Designing a nanobody against dual specificity protein phosphatase 23

The surface this nanobody covers is a patch of loops and neighbouring helix on dual specificity protein phosphatase 23 from Heteroscleromorpha sponges. All structures and changes in binding described here are computed, not measured.

Target sequence: MAFSRRSFSSRFSWFIEGKLAGMPWPEGDAVQFLADQGIRVLVNLTTEPASYQKVAESLGIRCITEDIPDFCPPSMEQIQKIMDLIDKSEGPVGIHCAMGCGRTGTILACYLVASEGYTADDAIVETRKRRKGSIETRRQEQAVKDYEESLKKGRQ

Starting nanobody: QVQLQESGGGLVQAGGSLRLSCAASGSLSSLNVVDWDRQAPGKQRELVATITSGDVTDYADSVKGRFTISRDNAKNTVYLQMNSLKPEDTAVYYCNAQRKLPDGRIVEYWGQGTQVTVSS

A model of the two together, with the target as the first chain:
Amino acid sequence: MAFSRRSFSSRFSWFIEGKLAGMPWPEGDAVQFLADQGIRVLVNLTTEPASYQKVAESLGIRCITEDIPDFCPPSMEQIQKIMDLIDKSEGPVGIHCAMGCGRTGTILACYLVASEGYTADDAIVETRKRRKGSIETRRQEQAVKDYEESLKKGRQ
Amino acid sequence: QVQLQESGGGLVQAGGSLRLSCAASGSLSSLNVVDWDRQAPGKQRELVATITSGDVTDYADSVKGRFTISRDNAKNTVYLQMNSLKPEDTAVYYCNAQRKLPDGRIVEYWGQGTQVTVSS
Repeated sequence: MAFSRRSFSSRFSWFIEGKLAGMPWPEGDAVQFLADQGIRVLVNLTTEPASYQKVAESLGIRCITEDIPDFCPPSMEQIQKIMDLIDKSEGPVGIHCAMGCGRTGTILACYLVASEGYTADDAIVETRKRRKGSIETRRQEQAVKDYEESLKKGRQ
Repeated sequence: QVQLQESGGGLVQAGGSLRLSCAASGSLSSLNVVDWDRQAPGKQRELVATITSGDVTDYADSVKGRFTISRDNAKNTVYLQMNSLKPEDTAVYYCNAQRKLPDGRIVEYWGQGTQVTVSS
């Protein structure tokens, strides 16, 4: 017990305090911890079924899956869907993949572009600052850039 | 440090085939993603094909159905099989790899490139 250094709580972080959080795969008591943090929606970005879903729902957490293979980017449709979900959610949203870095970080960077006025380049830098190791591939970086571009075309 | 070396380029007639190899000096299984890029004269470098450590592949629209990326971890080599070649496939082809280091840094490695010329 004294040697369990990598607890789920140490890898959980509020990206936007009280609204949006990043985390690795929630296992064991992690779902209760998320409920205690006030998380109301949990988005699974992995290709694995949400084994925690029944427990999470019993604690009032809505579970959503938008599967992305490891090291791959989300699709434009997935980004748009998740941004809308975060914007319209009545409570805090948690985003997770396996480690809470590549796929999770890509979605979090897109949120900075969509809702916080960041350019894609600045969003990538800021996301890596807040969650070290975020956004693991050139294609994940490009998805953030493509998303910014899509917003410019849709608004202008 | 990982070094990447491309080989297998050359001159081929349209409709022909070539197989490019990208040999890694370190363990290929430690590389999270290996990409093939190409750059034709006067054009920007273009991502052509990608393969993850989990063997998920993707391709540029211009090469889908004609090119196949694969890897052989035992030989520390990634391949690009190029079939039904067209003159517009003429370019220098580069191997690129990305991995996340234990300290969280994401590092990128590039090969020197191999010329592919498709004559009509």

Numbering runs sequentially along each chain. On the target, one loop presents Pro69, Phe71 and Cys72 to the binder's CDR1 and CDR2. Another carries Gly133, Glu136 and Thr137 and leads into a helix bearing Arg138, Arg139 and Glu141. Each trial mutates the baseline, the best design so far.

What happens to predicted affinity when threonine 52 goes to alanine and isoleucine 106 to threonine?

Prediction: It falls sharply. In the baseline, Thr52 in CDR2 rests against the target's Phe71, and Ile106 in CDR3 against its Glu136. The variant cannot be placed reliably on the target. Both mutations trim side chains at the interface, but their effects cannot be separated here.

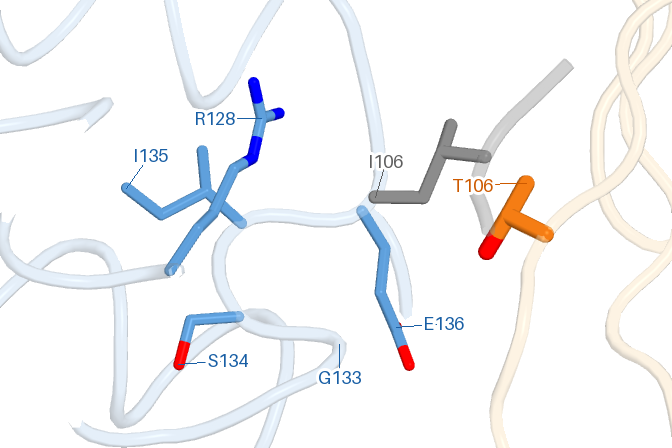
Isoleucine 106 to threonine near the target's Gly133 to Glu136, with the old side chain gray, the new one orange and target residues blue. Dashes in these pictures mark polar contacts in a single prediction; the description keeps to bonds found in a majority of the models.

Weaker or stronger: the binder with asparagine 32 to histidine?

Prediction: Neither. This CDR1 residue touches the target's Phe71 before and after, so the imidazole seems to do much the same job as the amide. The baseline keeps Asn32.

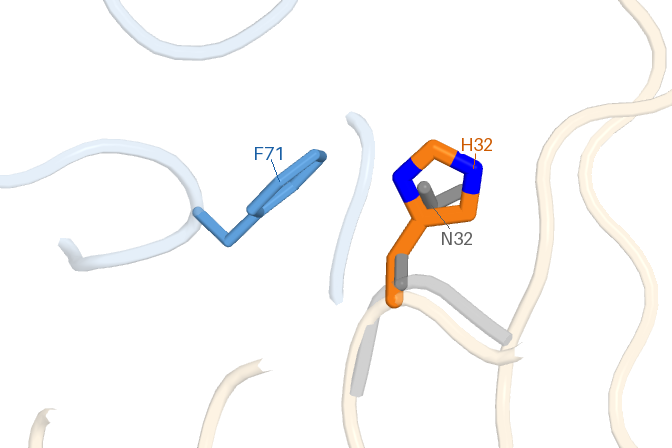
Asparagine 32 to histidine beside the target's Phe71.

Is the variant with aspartate 35 to serine and proline 102 to arginine worth pursuing?

Prediction: Yes, it binds better and becomes the baseline. In CDR1, a salt bridge to the target's Arg138 gives way to a hydrogen bond from Ser35. Position 102 in CDR3 makes no lasting contact either way, and the binder's Leu47, Thr52 and Gln98 lose some contact. The binder's Asp37 and Glu108 also pair with Arg138, so Asp35 may be dispensable, but neither mutation can be credited alone.

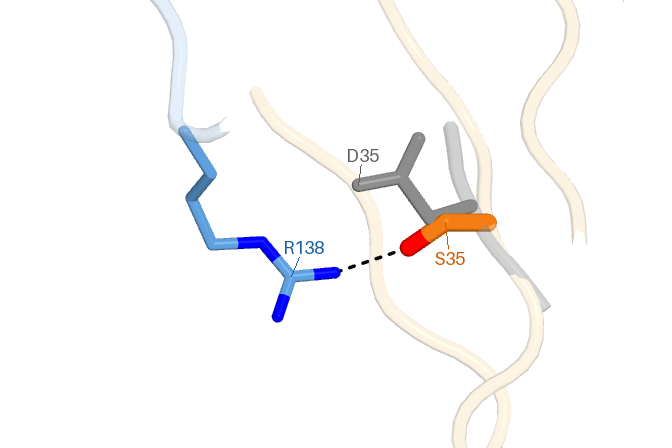
Aspartate 35 to serine beside the target's Arg138.

Should glutamine 98 to glutamate be avoided?

Prediction: No, it boosts binding and is carried forward. Gln98 in CDR3 hydrogen bonds to the backbone of the target's Arg138. Glu98 keeps that bond, lies against Thr137 and Arg138, and adds a salt bridge to the arginine, probably benefiting from opposite charge with little change in shape. Elsewhere in the binder, Ser35 loses its hydrogen bond, Leu47 and Thr52 regain contact, and Lys100 bonds to the backbone of the target's Gly133.

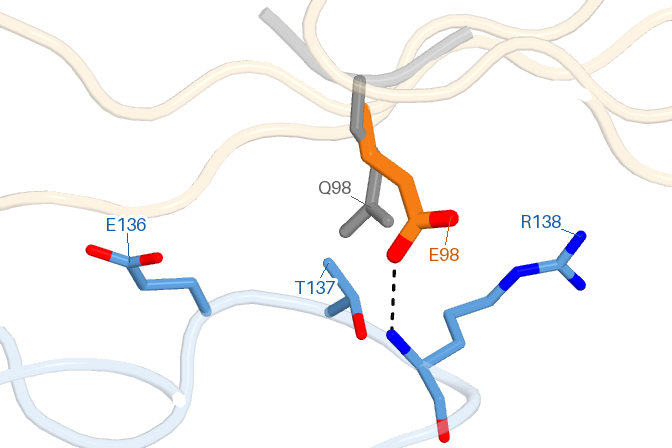
Glutamine 98 to glutamate with the target's Glu136, Thr137 and Arg138.

With serine 35 to arginine, does the binder hold on as well as before?

Prediction: No, far less well. Ser35 only grazes the target's Arg138, and with arginine there no dependable binding arrangement emerges. A long, positive side chain would probably crowd and repel the target's own arginine.

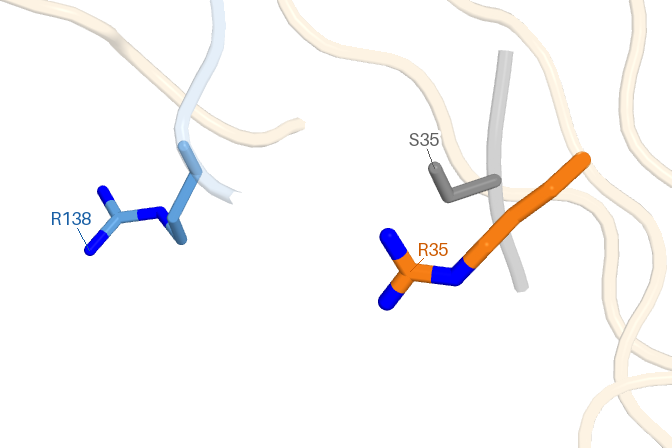
Serine 35 to arginine beside the target's Arg138.

How does predicted affinity respond to threonine 52 to tyrosine together with valine 56 to tyrosine?

Prediction: It drops steeply. In CDR2, Thr52 meets the target's Phe71, and Val56 meets Pro69 and Cys72. The variant has no convincing fit. The aromatic rings may be too bulky for this loop, though either alone could be responsible.

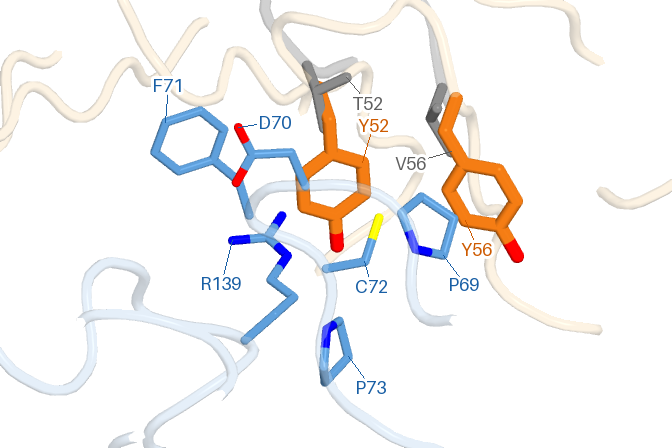
Threonine 52 to tyrosine and valine 56 to tyrosine near the target's Pro69 to Pro73 and Arg139.

Is the binder weaker or stronger with asparagine 32 to aspartate?

Prediction: Weaker. Asp32 still touches the target's Phe71, but the binder's Thr52 no longer does. A negative charge may sit less comfortably against that nonpolar ring than the neutral amide does.

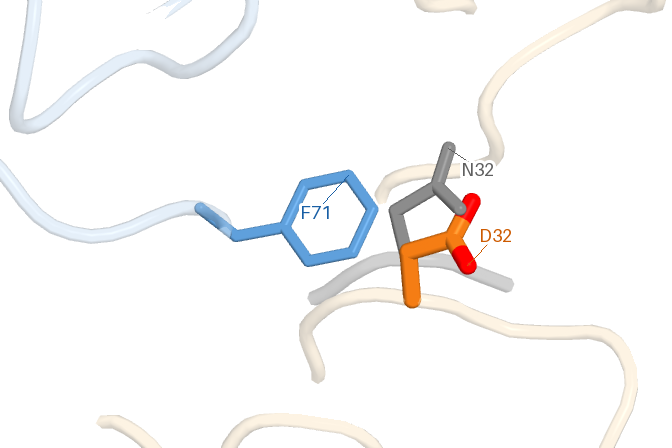
Asparagine 32 to aspartate beside the target's Phe71.

Is leucine 101 to glycine worth pursuing for binding?

Prediction: Yes, it binds better and joins the baseline. Neither side of this CDR3 swap makes a steady contact with the target. The binder's Ile106, however, now also reaches the target's Thr137 and Glu141, while Val33 leaves the target's Phe71 and the backbone of Asp103 loses a hydrogen bond to the target's Lys132. Glycine's flexibility may let the loop settle differently.

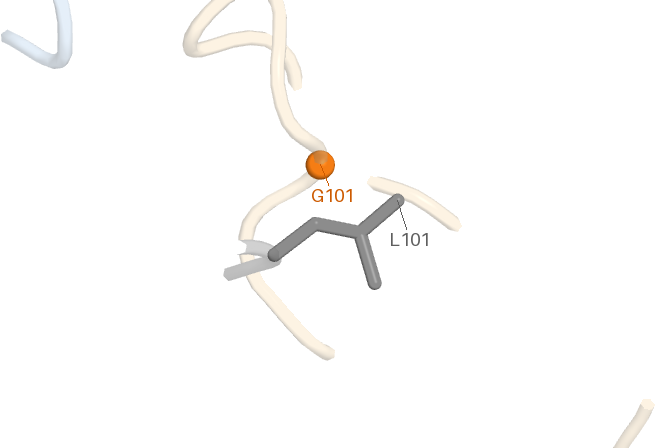
Leucine 101 to glycine, with no target residue near enough to be drawn.

Should glutamate 98 to lysine be avoided?

Prediction: Yes, binding drops a great deal. Glu98's salt bridge and backbone hydrogen bond with the target's Arg138 disappear, leaving positive charge beside positive charge. The binder shifts, making some new contacts while its Leu47 and Thr52 come away. Glutamate, glutamine and lysine together suggest that charge matters strongly here.

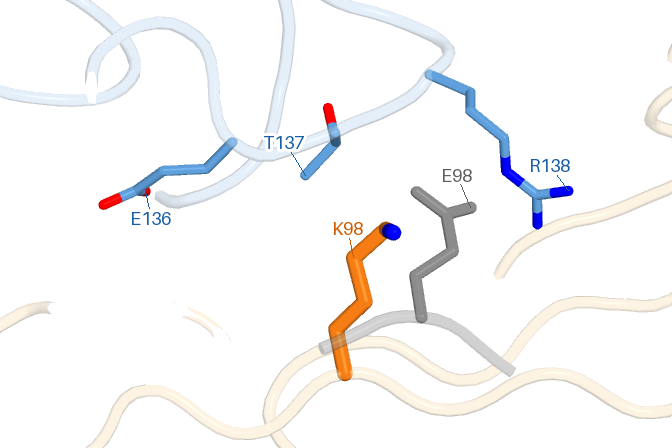
Glutamate 98 to lysine with the target's Glu136, Thr137 and Arg138.

Does the variant with isoleucine 106 to threonine alone hold onto the target as well as before?

Prediction: No, it holds on less well. Ile106 spreads across the target's Glu136, Thr137 and Glu141, whereas Thr106 offers just a hydrogen bond to the Glu136 backbone. That bond apparently cannot replace the larger nonpolar surface.

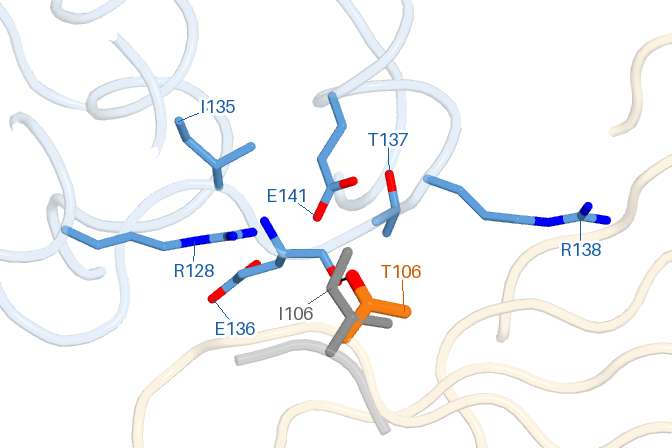
Isoleucine 106 to threonine near the target's Glu136, Thr137 and Glu141.

What change in predicted affinity results from lysine 100 to leucine?

Prediction: It falls. Lys100 in CDR3 forms a salt bridge with the target's Glu136 and a hydrogen bond to the Gly133 backbone. Leucine still touches Glu136 but can make neither interaction, which likely explains the loss.

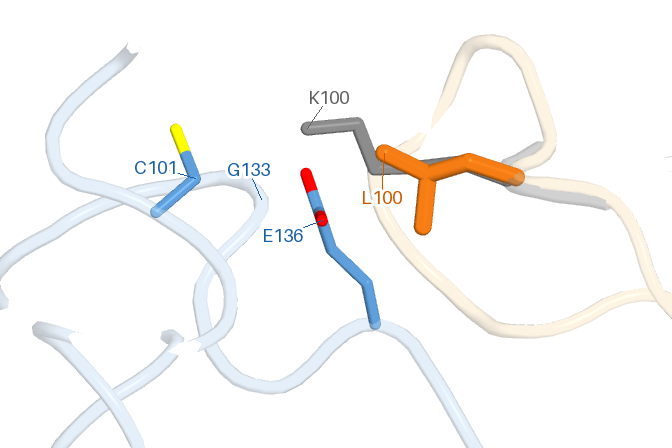
Lysine 100 to leucine with the target's Cys101, Gly133 and Glu136.

Weaker or stronger: the binder with asparagine 32 to isoleucine?

Prediction: Weaker. Like asparagine, Ile32 touches the target's Phe71, and it also reaches Glu136 and Thr137. The wider contact does not explain the decline.

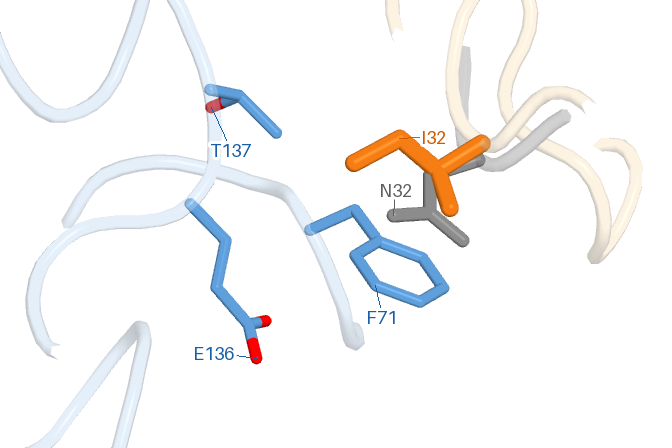
Asparagine 32 to isoleucine with the target's Phe71, Glu136 and Thr137.

Is the variant with threonine 52 to valine and asparagine 96 to glutamate worth pursuing?

Prediction: No, it binds worse. Val52 adds the target's Cys72 to its Phe71 contact, and Glu96 in CDR3 trades a hydrogen bond to Arg138 for a salt bridge. But the binder's Glu108 loses its own bridge to Arg138, and Val56 and Asp58 lose some contact. The acids may be competing for the arginine, although neither mutation is isolated.

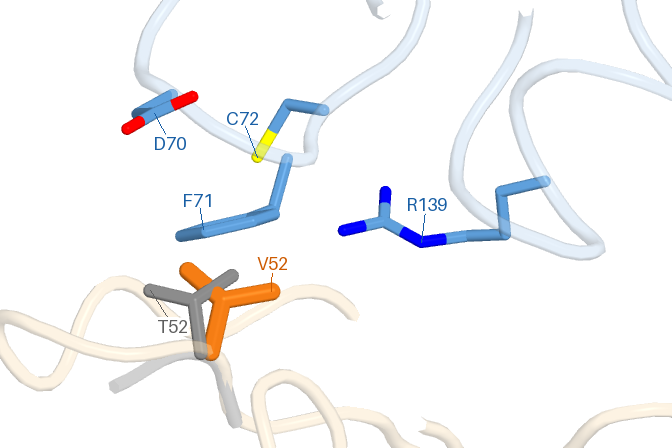
Threonine 52 to valine near the target's Phe71, Cys72 and Arg139.

Should valine 33 to isoleucine combined with asparagine 96 to aspartate be avoided?

Prediction: Yes, binding falls sharply. In the baseline, Val33 in CDR1 sits against the target's Thr137, and Asn96 hydrogen bonds to its Arg138. The variant yields no trustworthy complex. Extra bulk at 33, crowded negative charge at 96, or both could be the cause.

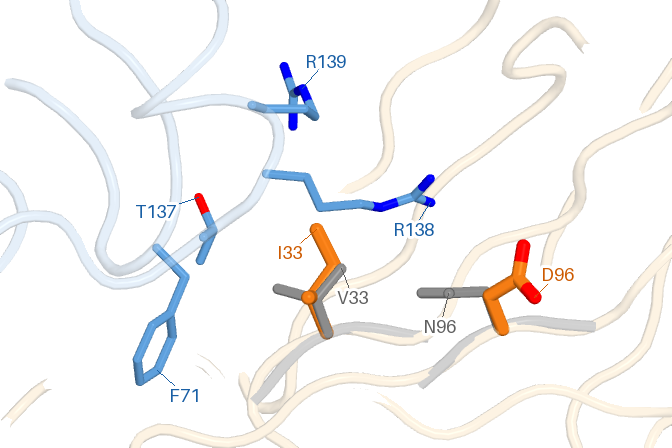
Valine 33 to isoleucine and asparagine 96 to aspartate, laid onto the baseline's pose near the target's Phe71, Thr137, Arg138 and Arg139.

With asparagine 32 to tyrosine and aspartate 58 to serine, does the binder hold on as well as before?

Prediction: No, less well. Tyr32 keeps contact with the target's Phe71 and adds Glu136. In CDR2, Asp58's salt bridge to the target's Arg139 becomes a hydrogen bond from serine. Losing that charge pair is a plausible cost, but the tyrosine may also contribute.

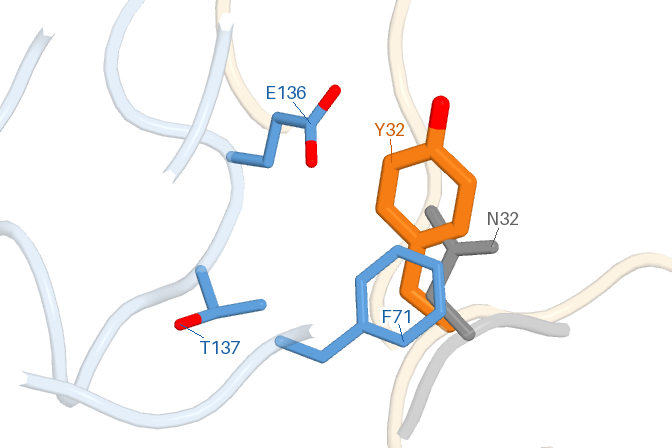
Asparagine 32 to tyrosine with the target's Phe71, Glu136 and Thr137.

The best design overall carries aspartate 35 to serine, glutamine 98 to glutamate, leucine 101 to glycine and proline 102 to arginine. Its interface is modelled with confidence, and it is predicted to bind far better than the starting nanobody.

Final nanobody: QVQLQESGGGLVQAGGSLRLSCAASGSLSSLNVVSWDRQAPGKQRELVATITSGDVTDYADSVKGRFTISRDNAKNTVYLQMNSLKPEDTAVYYCNAERKGRDGRIVEYWGQGTQVTVSS

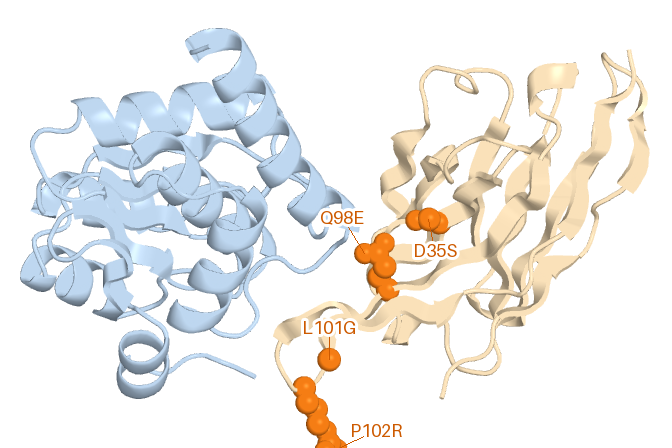
The whole final complex, with the target pale blue, the binder pale orange and side chains that differ from the start as orange spheres.

The predictions favor a binder that matches this target's charges. The target's Arg138 is the hub, met by acidic Asp37, Glu98 and Glu108 and neutral Asn96, with a small serine nearby at 35. The binder's Asp58 pairs with the target's Arg139, and its Lys100 with the target's Glu136. In CDR3, nonpolar Ile106 and flexible Gly101 are preferred. Against the target's Phe71 loop, the predictions favor keeping compact Thr52 and Val56, with asparagine or histidine at 32.

They argue against positive side chains at 35 or 98, aspartate or isoleucine at 32, and removing the charge at 100. Acids at 96 and tyrosines at 52 and 56 also look unfavorable, though they appear only in paired mutations.